Reshaping a nanobody against a thioredoxin domain-containing protein

The starting design is a 126-residue nanobody (VHH) modelled against a thioredoxin domain-containing protein from Acidobacteriota. It sits across a helix, a strand and the loop joining them. Every structure here is computed rather than measured, and so is every verdict on whether a change helps or hurts binding.

Target: MRFLATTVILLGLAIHAFAGENLKLNPRLDYTSDSEDGPLITGDKMEAGAVAGKPAYIILYQEGCYNSKRQARRTVSLYEKYKGQVQFVVIDLDRYLSPAQQGLRKKYFHGIIPHVVVVDKSGAALYDADGEVDESIISGLLDKALQ

Starting nanobody: EVQLLESGGGLVQAGDSLRLSCAASGRTSSIFMVGWFRQAPGKEREFVAAIIWNVDVTYYADSVKGRFTISRDNAKNTVYLQMNSLKPEDTAIYYCAAHRGGRGLGPDREDSYDYWGQGTQVTVSS

Numbering runs sequentially along each chain, with no antibody scheme. The nanobody's CDR2 lies on the target helix, with Ile52 against Leu141, Val57 against Gly140 and Lys144, and Tyr59 hydrogen bonding to the backbone of Ser136 and Ile137. In CDR1, Phe32 rests on target Tyr127 and Ile137. In CDR3, Gly102 and Gly104 hydrogen bond to target Tyr127 and Asp134, respectively, and Pro107 meets Ile137. Below, substitutions are always in the nanobody, and the partners they contact belong to the target. Each round starts from the working design, meaning the best so far.

Round 1 is V55G, in CDR2, where the valine grazes Leu126, Leu141 and Lys144. Here the substitution sharply lowers predicted binding. No reliable pose emerges, so the cause is uncertain, though glycine may loosen the loop as well as removing nonpolar surface.

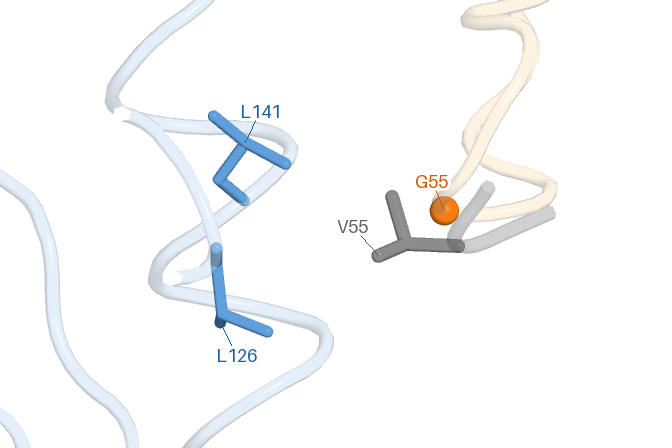
V55G near target Leu126 and Leu141, with the old side chain gray, the new one orange and target residues blue. The close-ups each come from a single predicted structure, whose polar contacts are dashed; the text follows the consensus of the predictions, so the two can differ.

Round 2 is V57I, enlarging the valine that rests on Gly140 and Lys144. The variant's predicted affinity sinks far below the working design's. Again the pose is unreliable, leaving no contacts to explain why one added carbon costs so much.

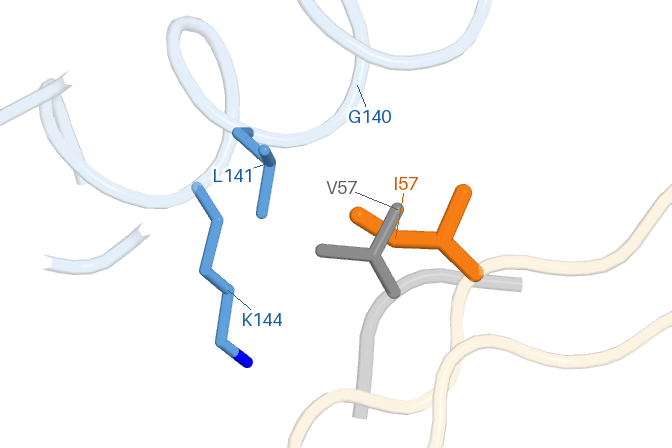
V57I with target Gly140, Leu141 and Lys144.

Round 3 is P107L, replacing the CDR3 proline against Ile137. When it is introduced, the modelled complex is much tighter, and this becomes the working design. Leu107 keeps the Ile137 contact and adds a backbone hydrogen bond to Asp134, plausibly because leucine has the amide hydrogen that proline lacks. The interface also resettles: Gly102 trades Tyr127 for the backbone of Asp130, Val55 reaches Lys144, Tyr59 gains Gly140 but loses its Ser136 bond, and Phe32 leaves Ile137.

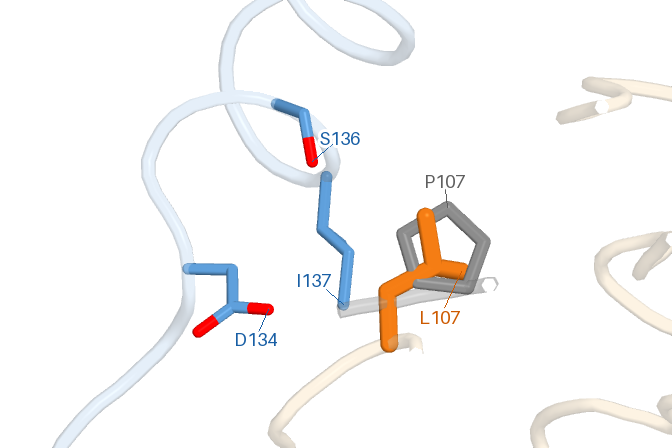
P107L with target Asp134, Ser136 and Ile137.

Round 4 combines G102A, G104D, L105P and L107A. Both glycines pair with the Asp130 backbone, Leu105 pairs with the backbone of Glu132 and Asp134, and both leucines touch Ile137. Predicted binding suffers badly. The Asp130 bonds vanish, Pro105 loses the Glu132 bond, and Ala107 hardly reaches Ile137. Asp104 bonds to Glu132 but puts like charges together. Any of these could contribute.

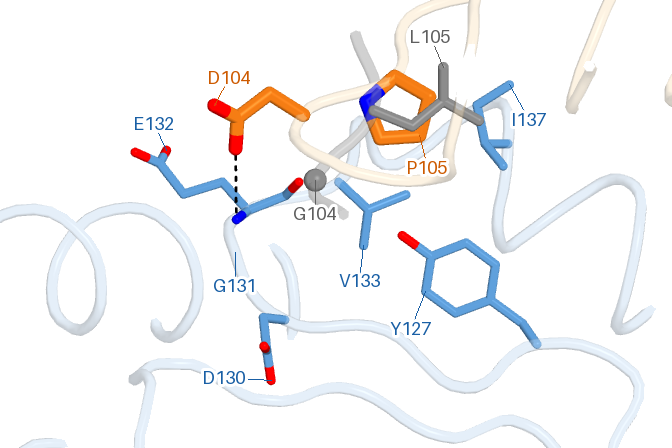
L105P and G104D with target Tyr127, Asp130, Glu132 and Ile137.

Round 5 brings Y59F, L107N, D108N and R109K. Tyr59 bonds to the Ile137 backbone, Leu107 holds Asp134 and Ile137, Asp108 sits near the like-charged Asp134, and Arg109 has no steady partner. Against the working design, the result is predicted to be a far poorer binder. Phe59 has no hydroxyl for the bond, and Asn107 only brushes its partners. These losses probably outweigh any relief of charge repulsion.

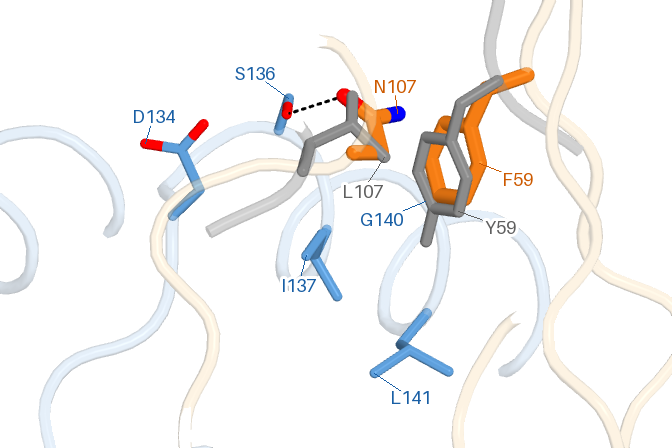
Y59F and L107N with target Asp134, Ile137 and Gly140.

Round 6 makes S30I, V55L and G106M. Ser30 has no steady contact, Val55 touches Lys144, and Gly106 skims Asp134 and Ile137. The computed interaction gains strength, and all three substitutions are carried forward. Met106 spreads over Arg74, Glu132, Val133 and Asp134, Leu55 settles on Leu126, and Ile30 stays uninvolved. The added packing is the likely source, though the credit cannot be divided.

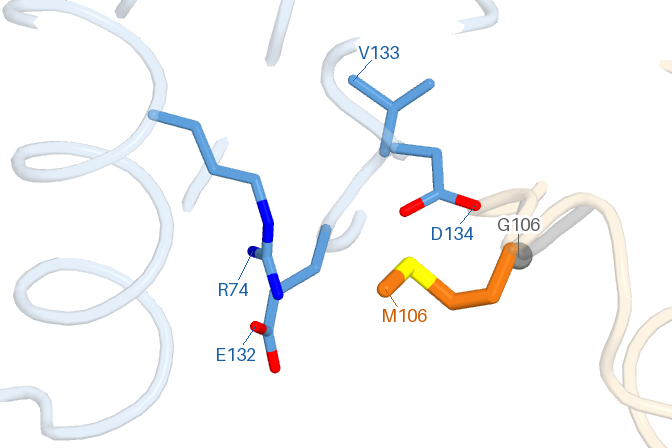
G106M with target Arg74, Glu132, Val133 and Asp134.

Round 7 tries V57Y, R103M and L107Y. Val57 lies on Gly140 and Lys144, Arg103 grazes Tyr127, Ala129 and Asp130, and Leu107 meets Asp134 and Ile137. Here the set lowers predicted binding steeply. Tyr57 bonds to Asp143 but leaves Lys144, while Met103 and Tyr107 largely keep the old contacts. Ile52 loses Leu141, and Tyr59 shifts its bond from Ile137 to Ser136, suggesting that the added bulk displaces CDR2.

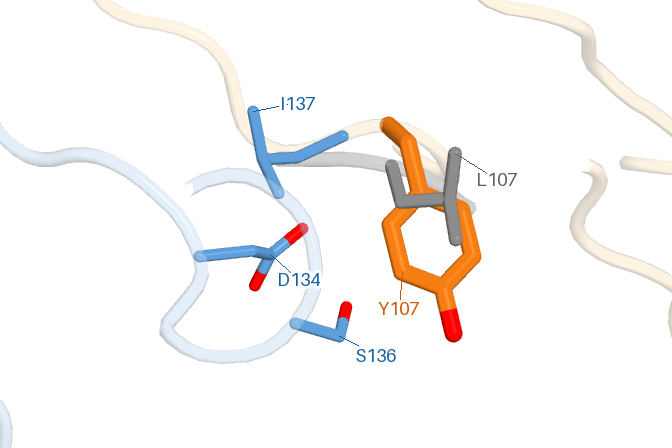
L107Y with target Asp134, Ser136 and Ile137.

Round 8 returns to V57I, with the valine still on Gly140 and Lys144. This time affinity is predicted to stay about level, and the working design keeps valine. Ile57 adds Leu141 to its contacts without clear benefit. The contrast with round 2 suggests that tolerance depends on the rest of the binder.

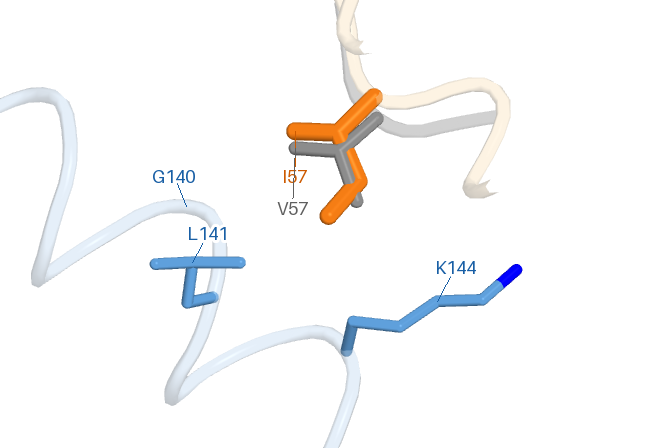
V57I beside target Gly140, Leu141 and Lys144.

Round 9 joins V57I to M106N, L107P and D108E. Val57 is on the helix, Met106 covers Arg74 and the loop, Leu107 bonds to Asp134, and Asp108 sits near that same acid. With these introduced, the modelled complex is much weaker. Asn106 contacts only Asp134, Pro107 loses the backbone bond, Glu108 has no steady partner, and Tyr59 again slips to Ser136. Since V57I alone is neutral in this background, the CDR3 changes are the likelier cause.

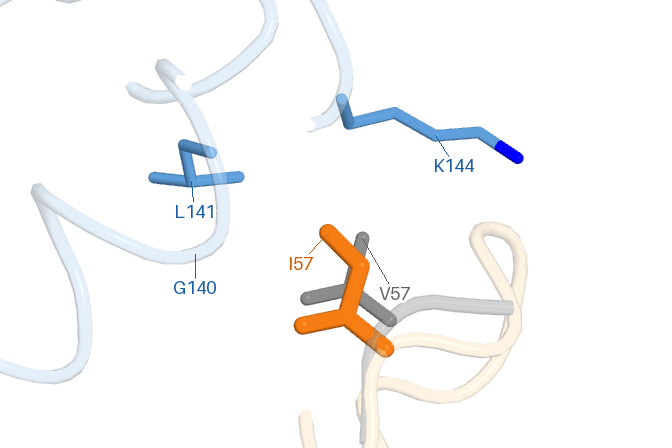
V57I against target Gly140, Leu141 and Lys144.

Round 10 is L105Y, at the leucine that touches Ile137 and pairs with the Glu132 and Asp134 backbone. Predicted binding suffers heavily. Tyr105 keeps all these contacts, but the nanobody's Met33 loses its hold on Ile137. The ring may crowd this spot, although the contacts hardly account for so large a drop.

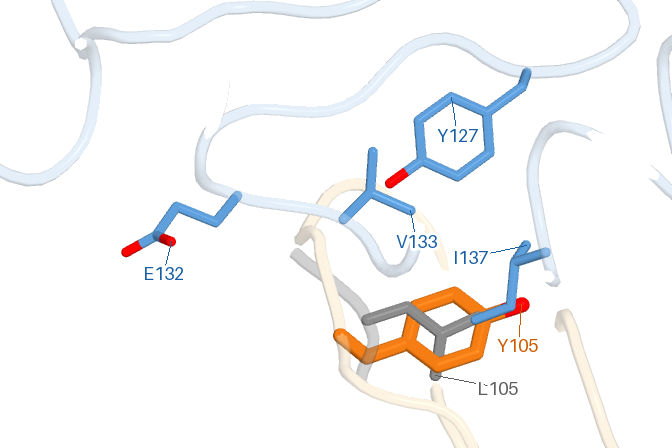
L105Y with target Tyr127, Glu132, Val133 and Ile137.

Round 11 combines F32L, Y59L, G104A and L107Y. Phe32 rests on Tyr127, Tyr59 and Leu107 both meet Ile137, and Gly104 bonds to Asp130. Compared with the working design, this is expected to be a much poorer binder. Leu32, Ala104 and Tyr107 retain their partners, and Ala104 adds Gly131. Leu59 cannot make the tyrosine's hydrogen bond, which makes it one suspect among several.

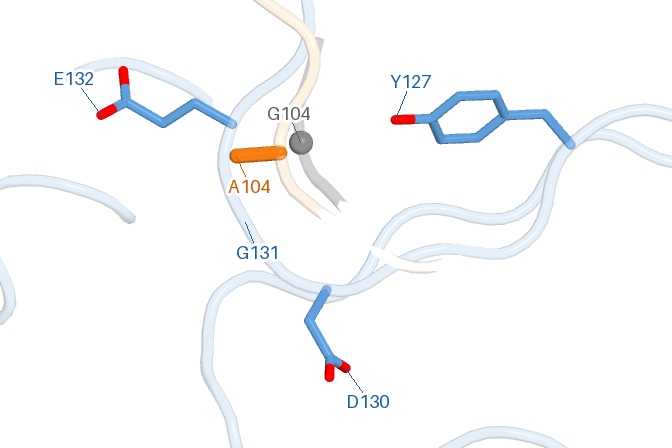
G104A with target Tyr127, Asp130, Gly131 and Glu132.

Round 12 is Y59Q alone, replacing the ring that lies on Ile137 and Gly140 and bonds to the Ile137 backbone. The computed interaction loses strength. Gln59 bonds to and touches Ser136 instead, and the nanobody's Met33 also comes off Ile137. Apparently a nearby hydrogen bond cannot replace the tyrosine's combination of ring and hydroxyl.

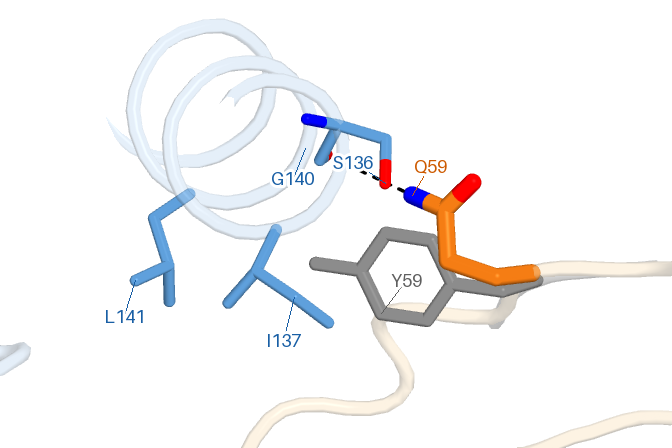
Y59Q with target Ser136, Ile137 and Gly140.

Round 13 makes D56G, V57I, L105I and D108E. Asp56 has no steady contact, Val57 sits on Gly140 and Lys144, Leu105 holds the loop backbone and Ile137, and Asp108 is close to Asp134. Here the set raises predicted binding, and all four substitutions enter the working design. Gly56 remains free, Ile57 adds Leu141, Ile105 preserves the leucine's contacts, and Leu55 gains Lys144. Glu108 only grazes Asp134. Snugger helix packing and less repulsion are plausible reasons, but neither is isolated.

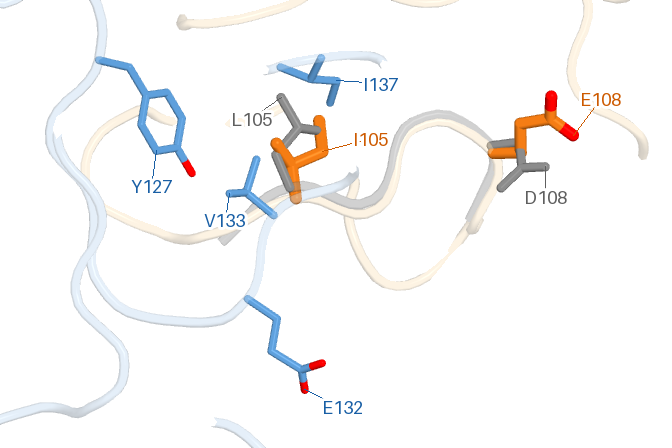
L105I and D108E with target Tyr127, Glu132, Val133 and Ile137.

Round 14 tries Y59L, R103K and E108F. Tyr59 bonds to and lies on Ile137, Arg103 skims the strand, and Glu108 skims Asp134. Predicted affinity falls below the working design's. Lys103 and Phe108 stay peripheral, while Leu59 touches Ser136 and Ile137 without the bond, and Leu55 loses Lys144. Losing the tyrosine seems the likeliest cause.

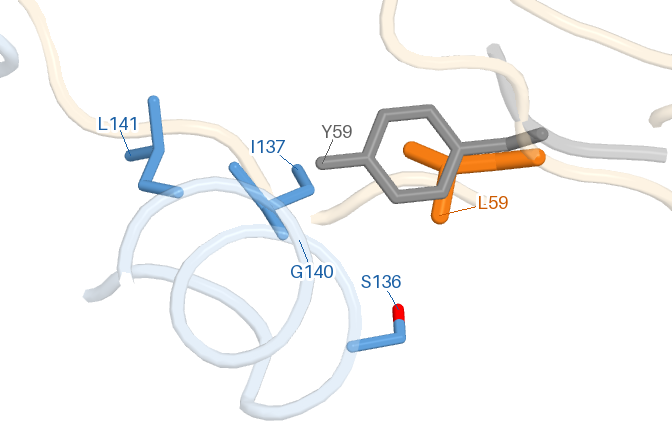
Y59L with target Ser136, Ile137 and Gly140.

Round 15 is M106N alone, at the methionine spanning Arg74, Glu132, Val133 and Asp134. When it is introduced, the modelled complex is weaker. Asn106 hydrogen bonds to Asp134 but gives up the other partners, so broad coverage seems worth more here than that polar contact.

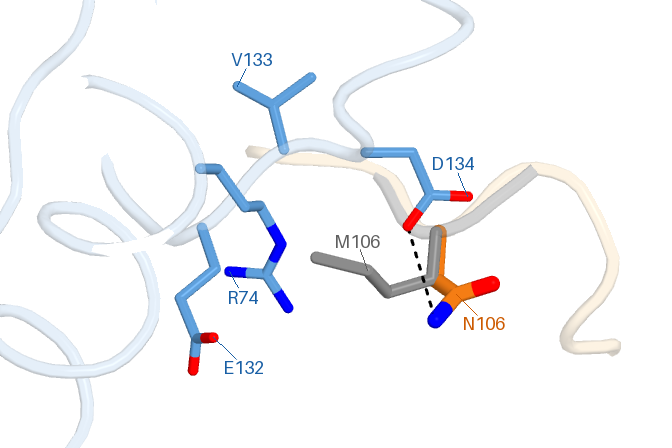
M106N with target Arg74, Glu132, Val133 and Asp134.

Round 16 is R103K, at the arginine lightly touching Tyr127, Ala129 and Asp130. Predicted binding is essentially unaffected, and the arginine stays. Lysine keeps the charge and the same glancing contacts, which probably explains the tie.

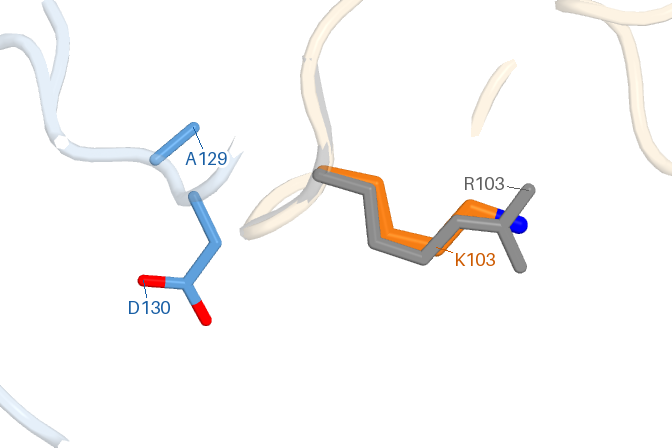
R103K with target Ala129 and Asp130.

The best design overall is the one from round 13, carrying S30I, V55L, D56G, V57I, L105I, G106M, L107L's leucine from round 3 and D108E. Its modelled interface is confident, and it is predicted to bind far better than the start.

Final nanobody: EVQLLESGGGLVQAGDSLRLSCAASGRTSIIFMVGWFRQAPGKEREFVAAIIWNLGITYYADSVKGRFTISRDNAKNTVYLQMNSLKPEDTAIYYCAAHRGGRGIMLEREDSYDYWGQGTQVTVSS

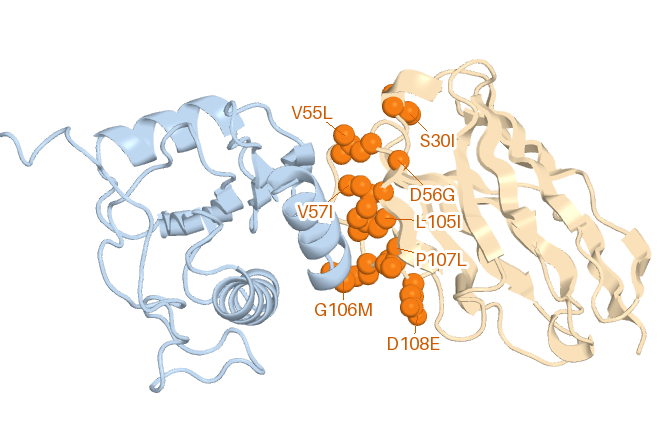
The final complex, with the target pale blue, the nanobody pale orange and side chains that differ from the start as orange spheres.

For this target, the predictions favor a CDR3 whose backbone bonds to Asp130, Glu132 and Asp134, with nonpolar packing around Ile137. In the nanobody, that means leucine at 107 with its free amide hydrogen, leucine or isoleucine at 105, and a long, flexible methionine at 106 reaching toward target Arg74. The best design also keeps glycines at 102 and 104, though neither is tested alone. Along the helix, the predictions favor Tyr59 for both ring and hydroxyl, with aliphatic side chains at 52, 55 and 57 covering target Leu126, Leu141 and Lys144. Position 103 accepts arginine or lysine. They disfavor proline at 107, tyrosine at 105, asparagine at 106, glycine at 55 and every tested replacement of Tyr59. With less certainty, they also argue against tyrosine at 57 or 107 and against crowding acidic side chains onto the target's acidic loop.